The binder covers a patch of the DUF4304 domain-containing protein from Paenibacillus made of several strands, their neighboring loops and a flanking helical edge. Every structure and change in binding described here comes from a prediction, with nothing measured at the bench.

Target sequence: MAVSEAEQARQQTIQIIAERYQPLFKYLKSKKCLRQKSGDFTFDISFTGSKYGELRVFVSVETSIAPPDANCIFISPIVNLTRKYKKIDSYHVITTSERERVIEEICRYIDEFVLPFFARFENIEVLSQEVSKQGFLPHRKNWDRFSLTTKRFLELYPPSPSF

Starting binder, an 88-residue minibinder: DIEDFRSLFKGLDYAFSIWMEYGFFTDSDKDEFFKDARDNSKNFSSDDQKELLALIDELVNAKTEKAFLKAYEKAFELIYAVYEKSQQ

Folding the sequences together gives this model.
């Protein structure tokens, strides 16, 4: 059973992006993600798609110190880190021209927005205080906009009281 | 085993992030969420897996935020209950 032309085109696109970020990120082919581990954090750039050759890109931060129901601190489409929310971010990558354009755009977003965002995650003990503050997580302005997993993380590692 | 639970919770987080950004799911999203839920719940009891997959179906076909959040919360609580019991 042959991989569809659309899936082949998507895989080629992901592989080119993955090669540009080695050895900083490891490509996990079965999960379709680029992964970097740094201390207690796991940083993922994940790719999803359709049988029609569409591509979407997600960014996530996970922590190994929390159980599965509190593990994922943040996950969002990559476009949210660019402050251009409410844009449907579904890329067509069937033709070579489309692939080249999408690769350059995604790599620019990774370099300009994703890597600086990941670099902010240094210390778990301070993190809960910073995560709960307005503006730390892109487009997460109040409690009602947090996922249940993020809420459970903050329950386990509540911010320290300020004096 | 613990990776299955992590994958299920992360899958719900993916769905949450898509809903909060776009308010709908593409057909590709629906297929992937259902497949991932099925694969990562293969070791659930038959009743629990059936219940989870029904909740995922409700979630991916939700027409309103209220319907989405209701299915999302129920799926989260089901996965958590199975996970918590597995730790005993």
């Amino acid at each position: 059973m042959a991989v569809s032309e659309a899936e082949q085109a998507r895989q080629q696109t992901i592989q080119i992006i993955a090669e540009r970020y080695q050895p900083l990120f490891k490509y996990l082919k079965s999960k379709k993600c680029l992964r970097q581990k740094s201390g207690d954090f796991t940083f993922d750039i994940s790719f999803t798609g359709s049988k029609y050759g569409e591509l979407r890109v997600f960014v996530s931060v996970e922590t190994s110190i929390a159980p599965p129901d509190a593990n994922c601190i943040f996950i969002s489409p990559i476009v949210n880190l660019t402050r251009k929310y409410k844009k449907i971010d579904s890329y067509h990558v069937i033709t070579t021209s489309e692939r080249e354009r999408v690769i350059e755009e995604i790599c620019r977003y990774i370099d300009e927005f994703v890597l600086p965002f990941f670099a902010r995650f240094e210390n778990i003990e301070v993190l809960s205080q910073e995560v709960s503050k307005q503006g730390f997580l892109p487009h997460r302005k109040n409690w009602d906009r947090f996922s249940l997993t993020t809420k459970r993380f903050l329950e386990l590692y509540p911010p320290s009281p300020s004096f | 085993d613990i990776e299955d639970f992590r994958s299920l919770f992360k899958g719900l987080d993916y769905a949450f992030s898509i809903w909060m950004e776009y308010g709908f799911f593409t057909d590709s999203d629906k297929d992937e969420f259902f497949k991932d839920a099925r694969d990562n719940s293969k070791n659930f009891s038959s009743d629990d897996q059936k219940e989870l997959l029904a909740l995922i179906d409700e979630l991916v076909n939700a027409k309103t935020e209220k319907a989405f959040l209701k299915a999302y919360e129920k799926a989260f609580e089901l996965i958590y209950a199975v996970y918590e019991k597995s730790q005993q």

Each variant is built on and compared with the reference, the best design so far. Mutations are always in the binder.

## D29E

D29, in binder helix 2, forms a salt bridge with target R56. Is there a predicted binding penalty from D29E?

None; the model gives a bonus, and this variant becomes the reference. E29 keeps the bridge, packs against R56 and hydrogen-bonds to target T48. The extra methylene probably supplies the reach for these contacts.

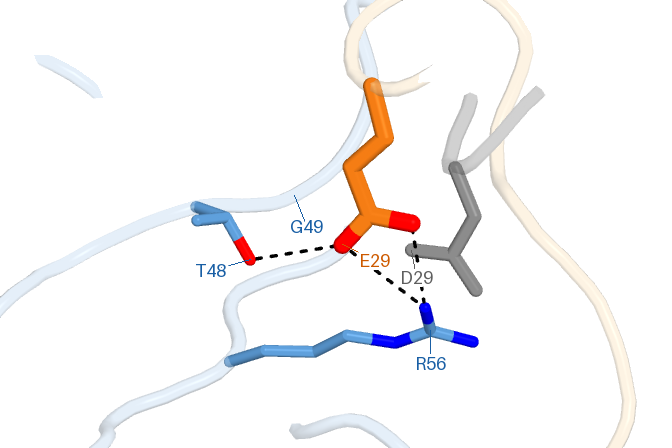
D29E beside target T48, G49 and R56, with the old side chain gray, the new one orange and target residues blue. Only one of the repeated predictions is pictured each time, with dashes for its possible hydrogen bonds; the description keeps to bonds found in a majority of the models.

## E77W

E77, in binder helix 4, pairs with target R152. Before E77W goes on an order sheet, is it expected to hurt binding?

Yes, predicted binding suffers badly, and the model cannot place the binder reliably. Trading a salt bridge for a bulky, uncharged ring is a plausible cause.

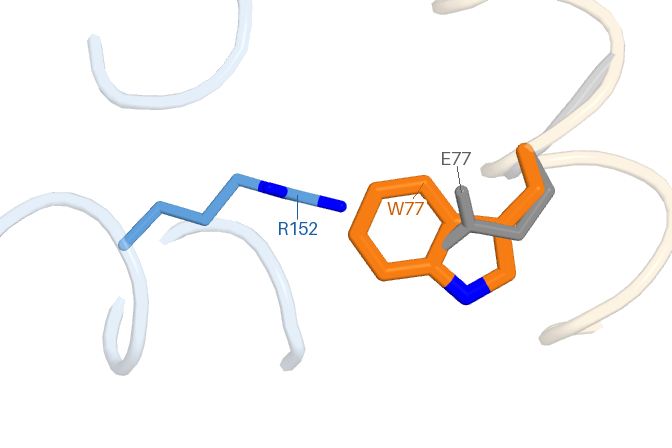
E77W overlaid on the earlier pose, near target R152.

## I2V

I2, at the start of binder helix 1, rests against target P68. Does the claim that I2V is a better predicted binder hold up?

No, it is about equal, so I2 stays. The shorter valine only grazes P68, but binder F5, F9 and Y83 also cover that proline in the reference, which may cushion the loss.

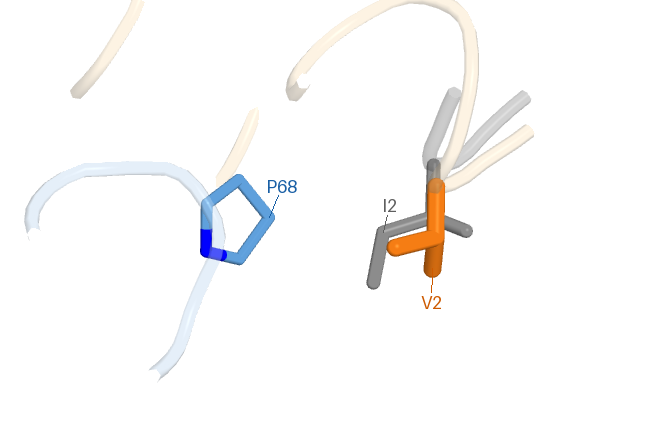
I2V next to target P68.

## E32L and E73V

Binder E32, in helix 2, brushes target K32, while E73, in helix 4, lies against target L148. In which direction do E32L and E73V together push predicted binding?

Sharply downward. Neither new residue holds a steady contact with the target. Losing the L148 contact may matter, but this pair cannot apportion the blame.

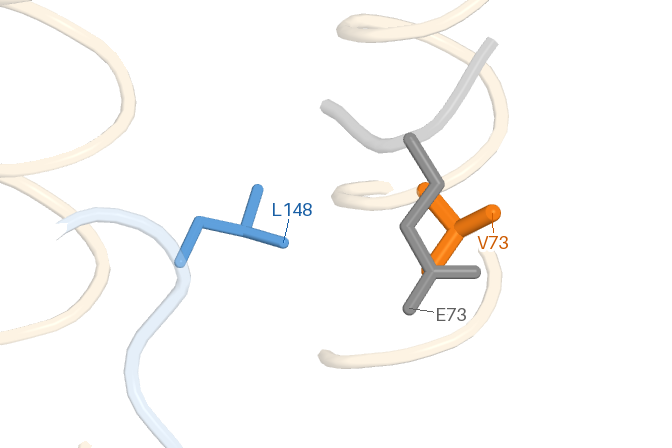
E73V near target L148.

## I18F and F76V

Binder I18, in helix 1, meets target F58, and F76, in helix 4, meets target L148 and R152. Do I18F and F76V carry a predicted penalty?

Yes, a large one. F18 still touches F58, and V76 reaches only L148. Binder Y14 also loses its hydrogen bond to target S46. Crowding at 18 or thinner packing at 76 could be responsible.

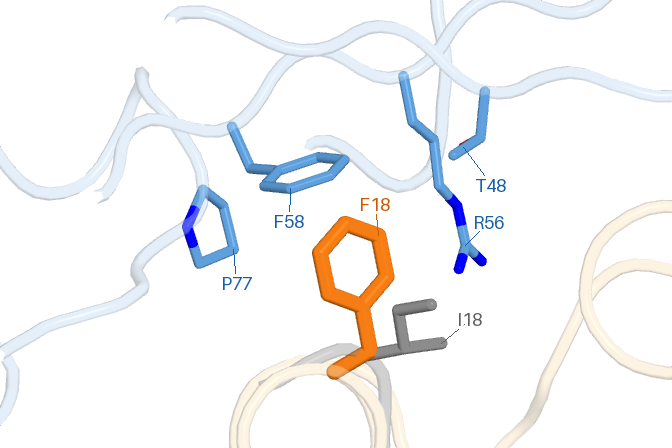
I18F among target T48, R56, F58 and P77.

## F9N and F76W

F9, in binder helix 1, covers target P68 and D69, and binder F76 sits against target L148 and R152. Would ordering F9N with F76W mean giving up predicted binding?

Yes, a great deal, and no dependable bound structure emerges. Asparagine removes a nonpolar face while tryptophan adds bulk, and either could be the trouble.

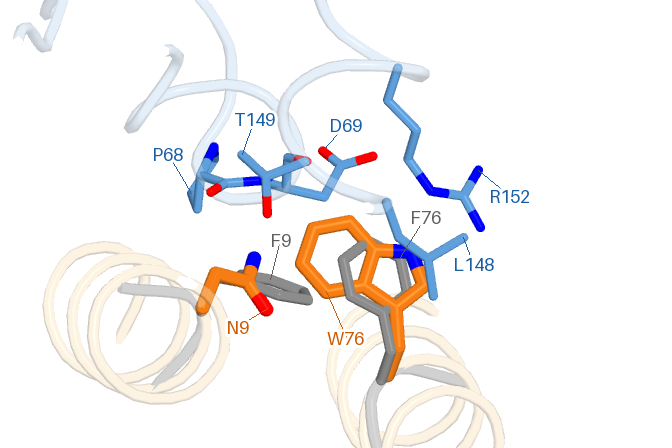
F9N and F76W overlaid on the earlier pose, with target P68, D69, L148, T149 and R152.

## F76V

Binder F76 contacts target L148 and R152. Suppose someone claims that F76V alone beats the reference: does the model agree?

It disagrees; predicted binding is about equal, and F76 stays. V76 keeps L148 and lets go of R152, so the ring appears dispensable. This points to I18F, alone or in combination, as the cause of the earlier pair's drop.

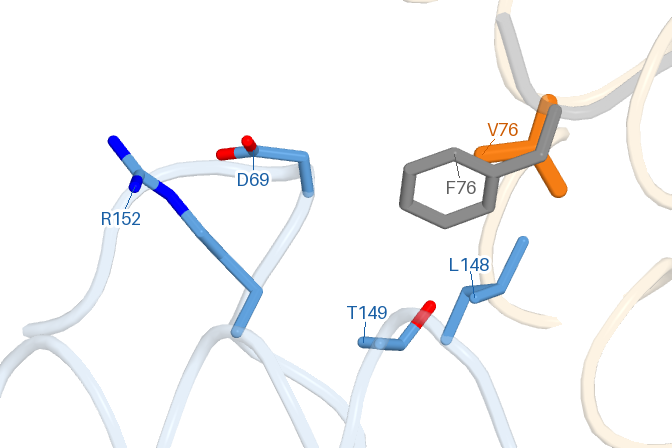
F76V with target D69, L148, T149 and R152.

## Y22F

Y22, in binder helix 1, nestles among target R56, F58, P77, I88 and D89. Which way does Y22F move predicted binding?

Nowhere much, and the reference stands. F22 touches the same residues, suggesting that the ring does the work and the hydroxyl adds little.

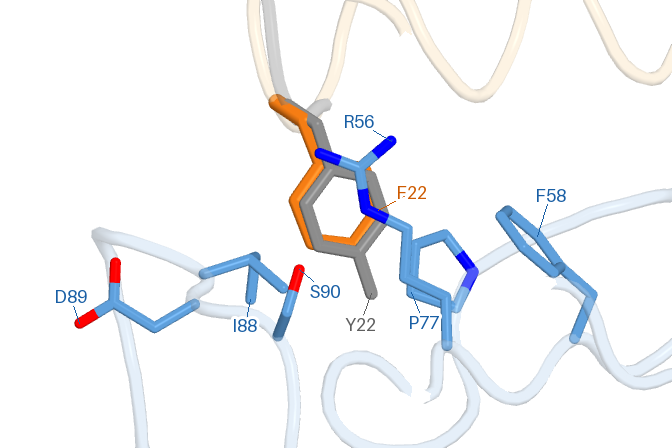
Y22F among target R56, F58, P77, I88, D89 and S90.

## K10R

K10, in binder helix 1, bridges to target D44 and E62, close to the positive R35. Does K10R cost any predicted binding?

No, and it brings no bonus either, so K10 stays. Arginine keeps both salt bridges and the like-charged neighbor, so either basic side chain seems to serve.

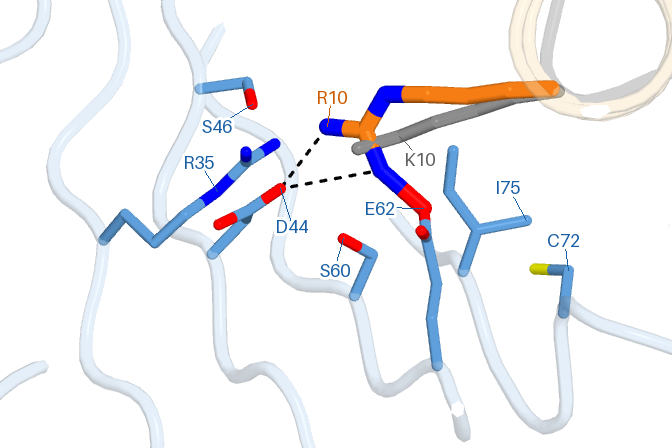
K10R with nearby target residues including R35, D44 and E62.

## Y14D

Y14, in binder helix 1, lies on target F58 and I75 and hydrogen-bonds to S46. Would an order for Y14D bring a weaker predicted binder?

Yes, a far weaker one. The binder shifts, D14 just skims target Y85, and binder K10 loses its bridge to target D44. A short, charged side chain is probably a poor cover for this nonpolar patch.

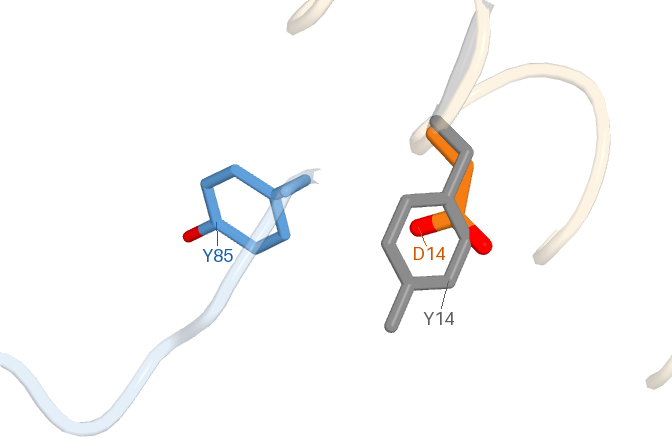
Y14D near target Y85, with the old binder overlaid on the new pose.

## F25E

F25, in the binder loop after helix 1, makes only glancing contact with target R56. Is it fair to claim that F25E improves predicted binding?

No, it comes out worse. E25 finds no lasting partner, and binder Y14 loses its bond to target S46. So small an original contact hardly explains the drop; perhaps the phenylalanine supports the binder's own loop.

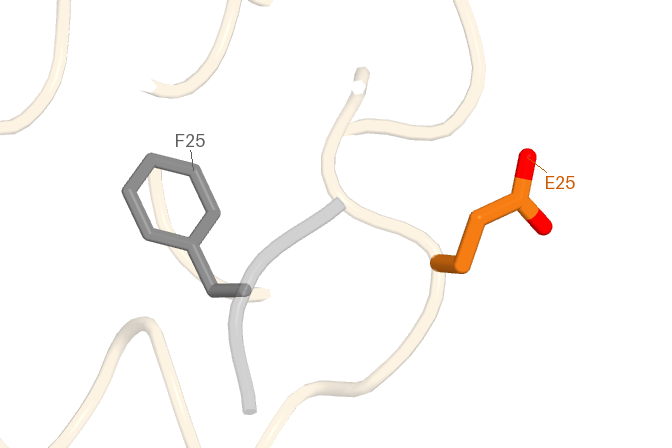
F25E, with the old binder overlaid on the new pose and no target residue close enough to draw.

## E73S

Binder E73 leans on target L148. Where does E73S send predicted binding?

Steeply down. S73 has no stable target contact, and binder Y22 comes away from target F58 and P77. Both short replacements tried here lose L148, which suggests that glutamate's length matters, though its charge may too.

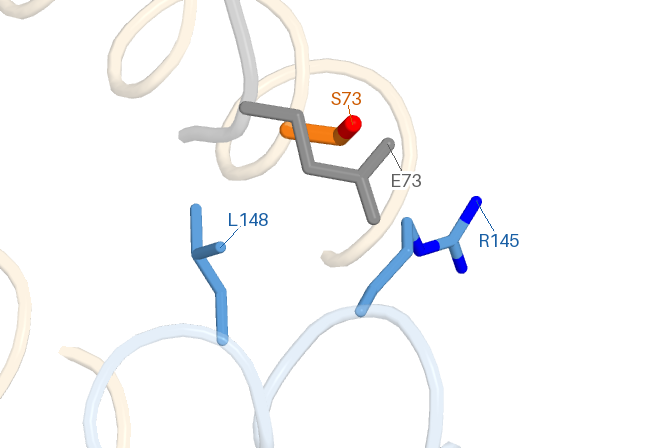
E73S near target R145 and L148.

## Y14K

Binder Y14 contacts target S46, F58 and I75. Is any penalty predicted for Y14K?

Yes, a heavy one, with no trustworthy placement of the binder. Since both charges fare badly here, the likely cost is burying a charge against F58 and I75.

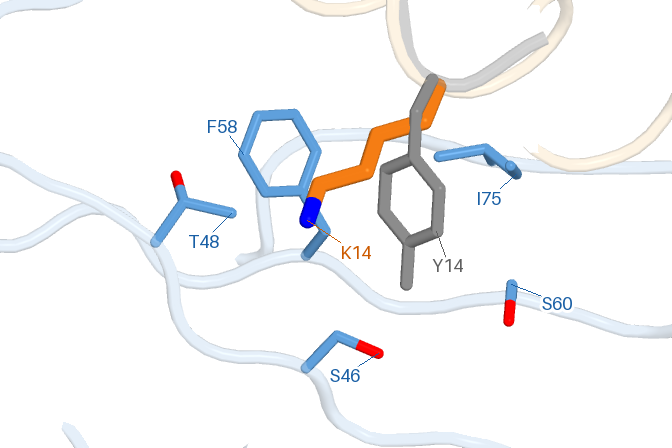
Y14K overlaid on the earlier pose, with target S46, T48, F58, S60 and I75.

## E21D and E29R

E21, in binder helix 1, touches target P77 and I88 and hydrogen-bonds to N80. Binder E29 engages target T48 and R56. Before ordering E21D with E29R, should we expect binding to suffer?

No, the prediction is essentially neutral, and the reference stands. D21 only packs against N80. R29 still lies along R56 despite their like charges, and bridges to target D89. That new partner may offset the losses, but the two effects cannot be separated.

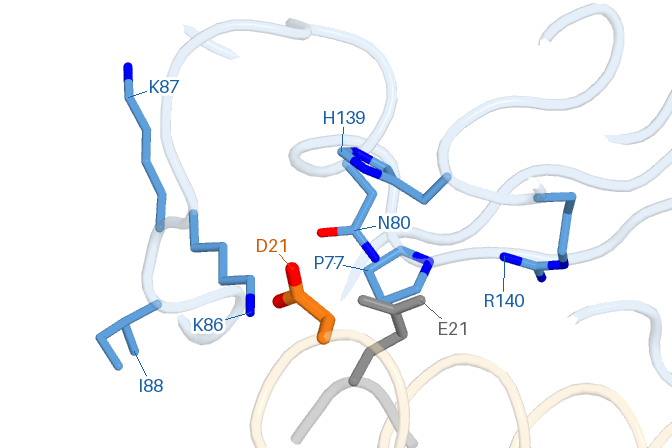
E21D with nearby target residues including P77, N80 and I88.

## Y14L and E21N

Binder Y14 meets target S46, F58 and I75, and binder E21 meets target P77, N80 and I88. Would you agree that Y14L with E21N outdoes the reference in predicted binding?

The model agrees, and this variant becomes the reference. L14 covers F58 and I75 without the S46 bond, while N21 keeps the glutamate's contacts without its charge. Binder D31 also gains a salt bridge to target K51. Leucine plausibly suits the nonpolar patch, but neither mutation can take the credit alone.

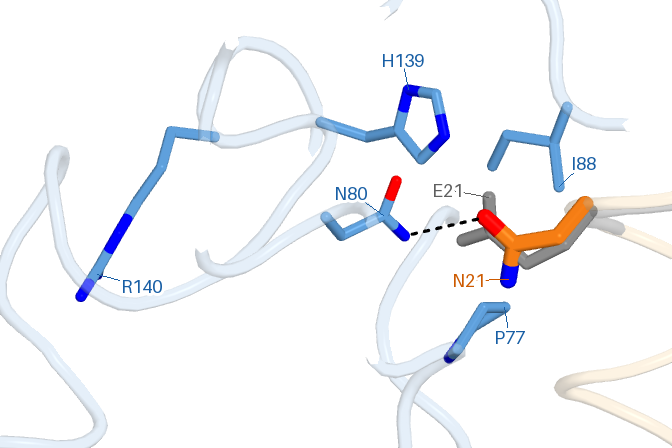
E21N with target P77, N80, I88, H139 and R140.

## Y72E

Y72, in binder helix 4, packs against target L148 and hydrogen-bonds to its backbone. In which direction does Y72E take predicted binding?

Far downward, leaving no convincing bound structure. Glutamate probably cannot replace the ring's packing or the hydroxyl's hydrogen bond.

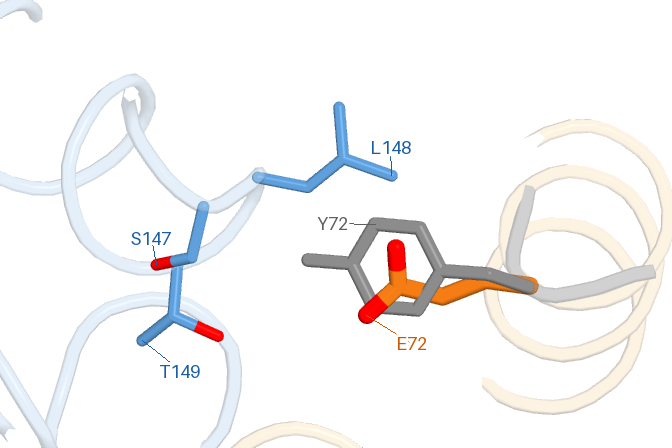
Y72E overlaid on the earlier pose, beside target S147, L148 and T149.

## What the target asks of a binder

The best design carries D29E, Y14L and E21N, and is predicted to bind far better than the start.

Final binder: DIEDFRSLFKGLDLAFSIWMNYGFFTDSEKDEFFKDARDNSKNFSSDDQKELLALIDELVNAKTEKAFLKAYEKAFELIYAVYEKSQQ

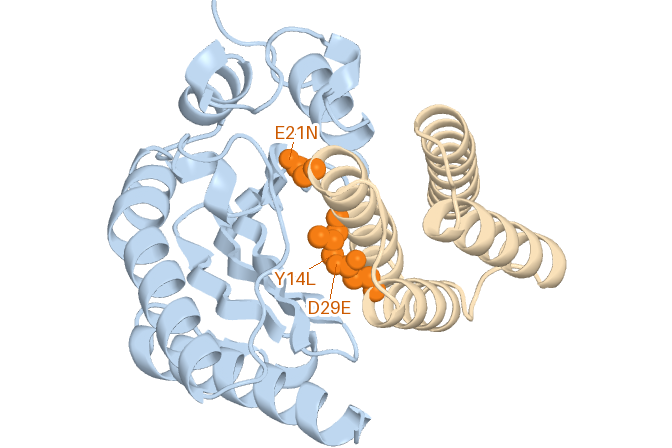
The final complex, with the target pale blue, the binder pale orange and the side chains that differ from the start as orange spheres.

Along binder helix 1, the predictions favor nonpolar cover for target F58, I75 and P77: leucine at 14, isoleucine at 18 and an aromatic ring at 22. Around that core they favor lysine or arginine at 10 for target D44 and E62, asparagine at 21 (tested only with L14) for target N80, and glutamate over aspartate at 29 for target T48 and R56.

On binder helix 4, they favor keeping Y72 and E73 against target L148, and E77, which pairs with target R152. Binder positions 2 and 76 tolerate valine.

The changes to avoid, by these predictions, are a charge at 14, glutamate at 25 or 72, a short side chain at 73, tryptophan at 77 and probably phenylalanine at 18. F9 is prudent to keep, although its replacement is never tested alone.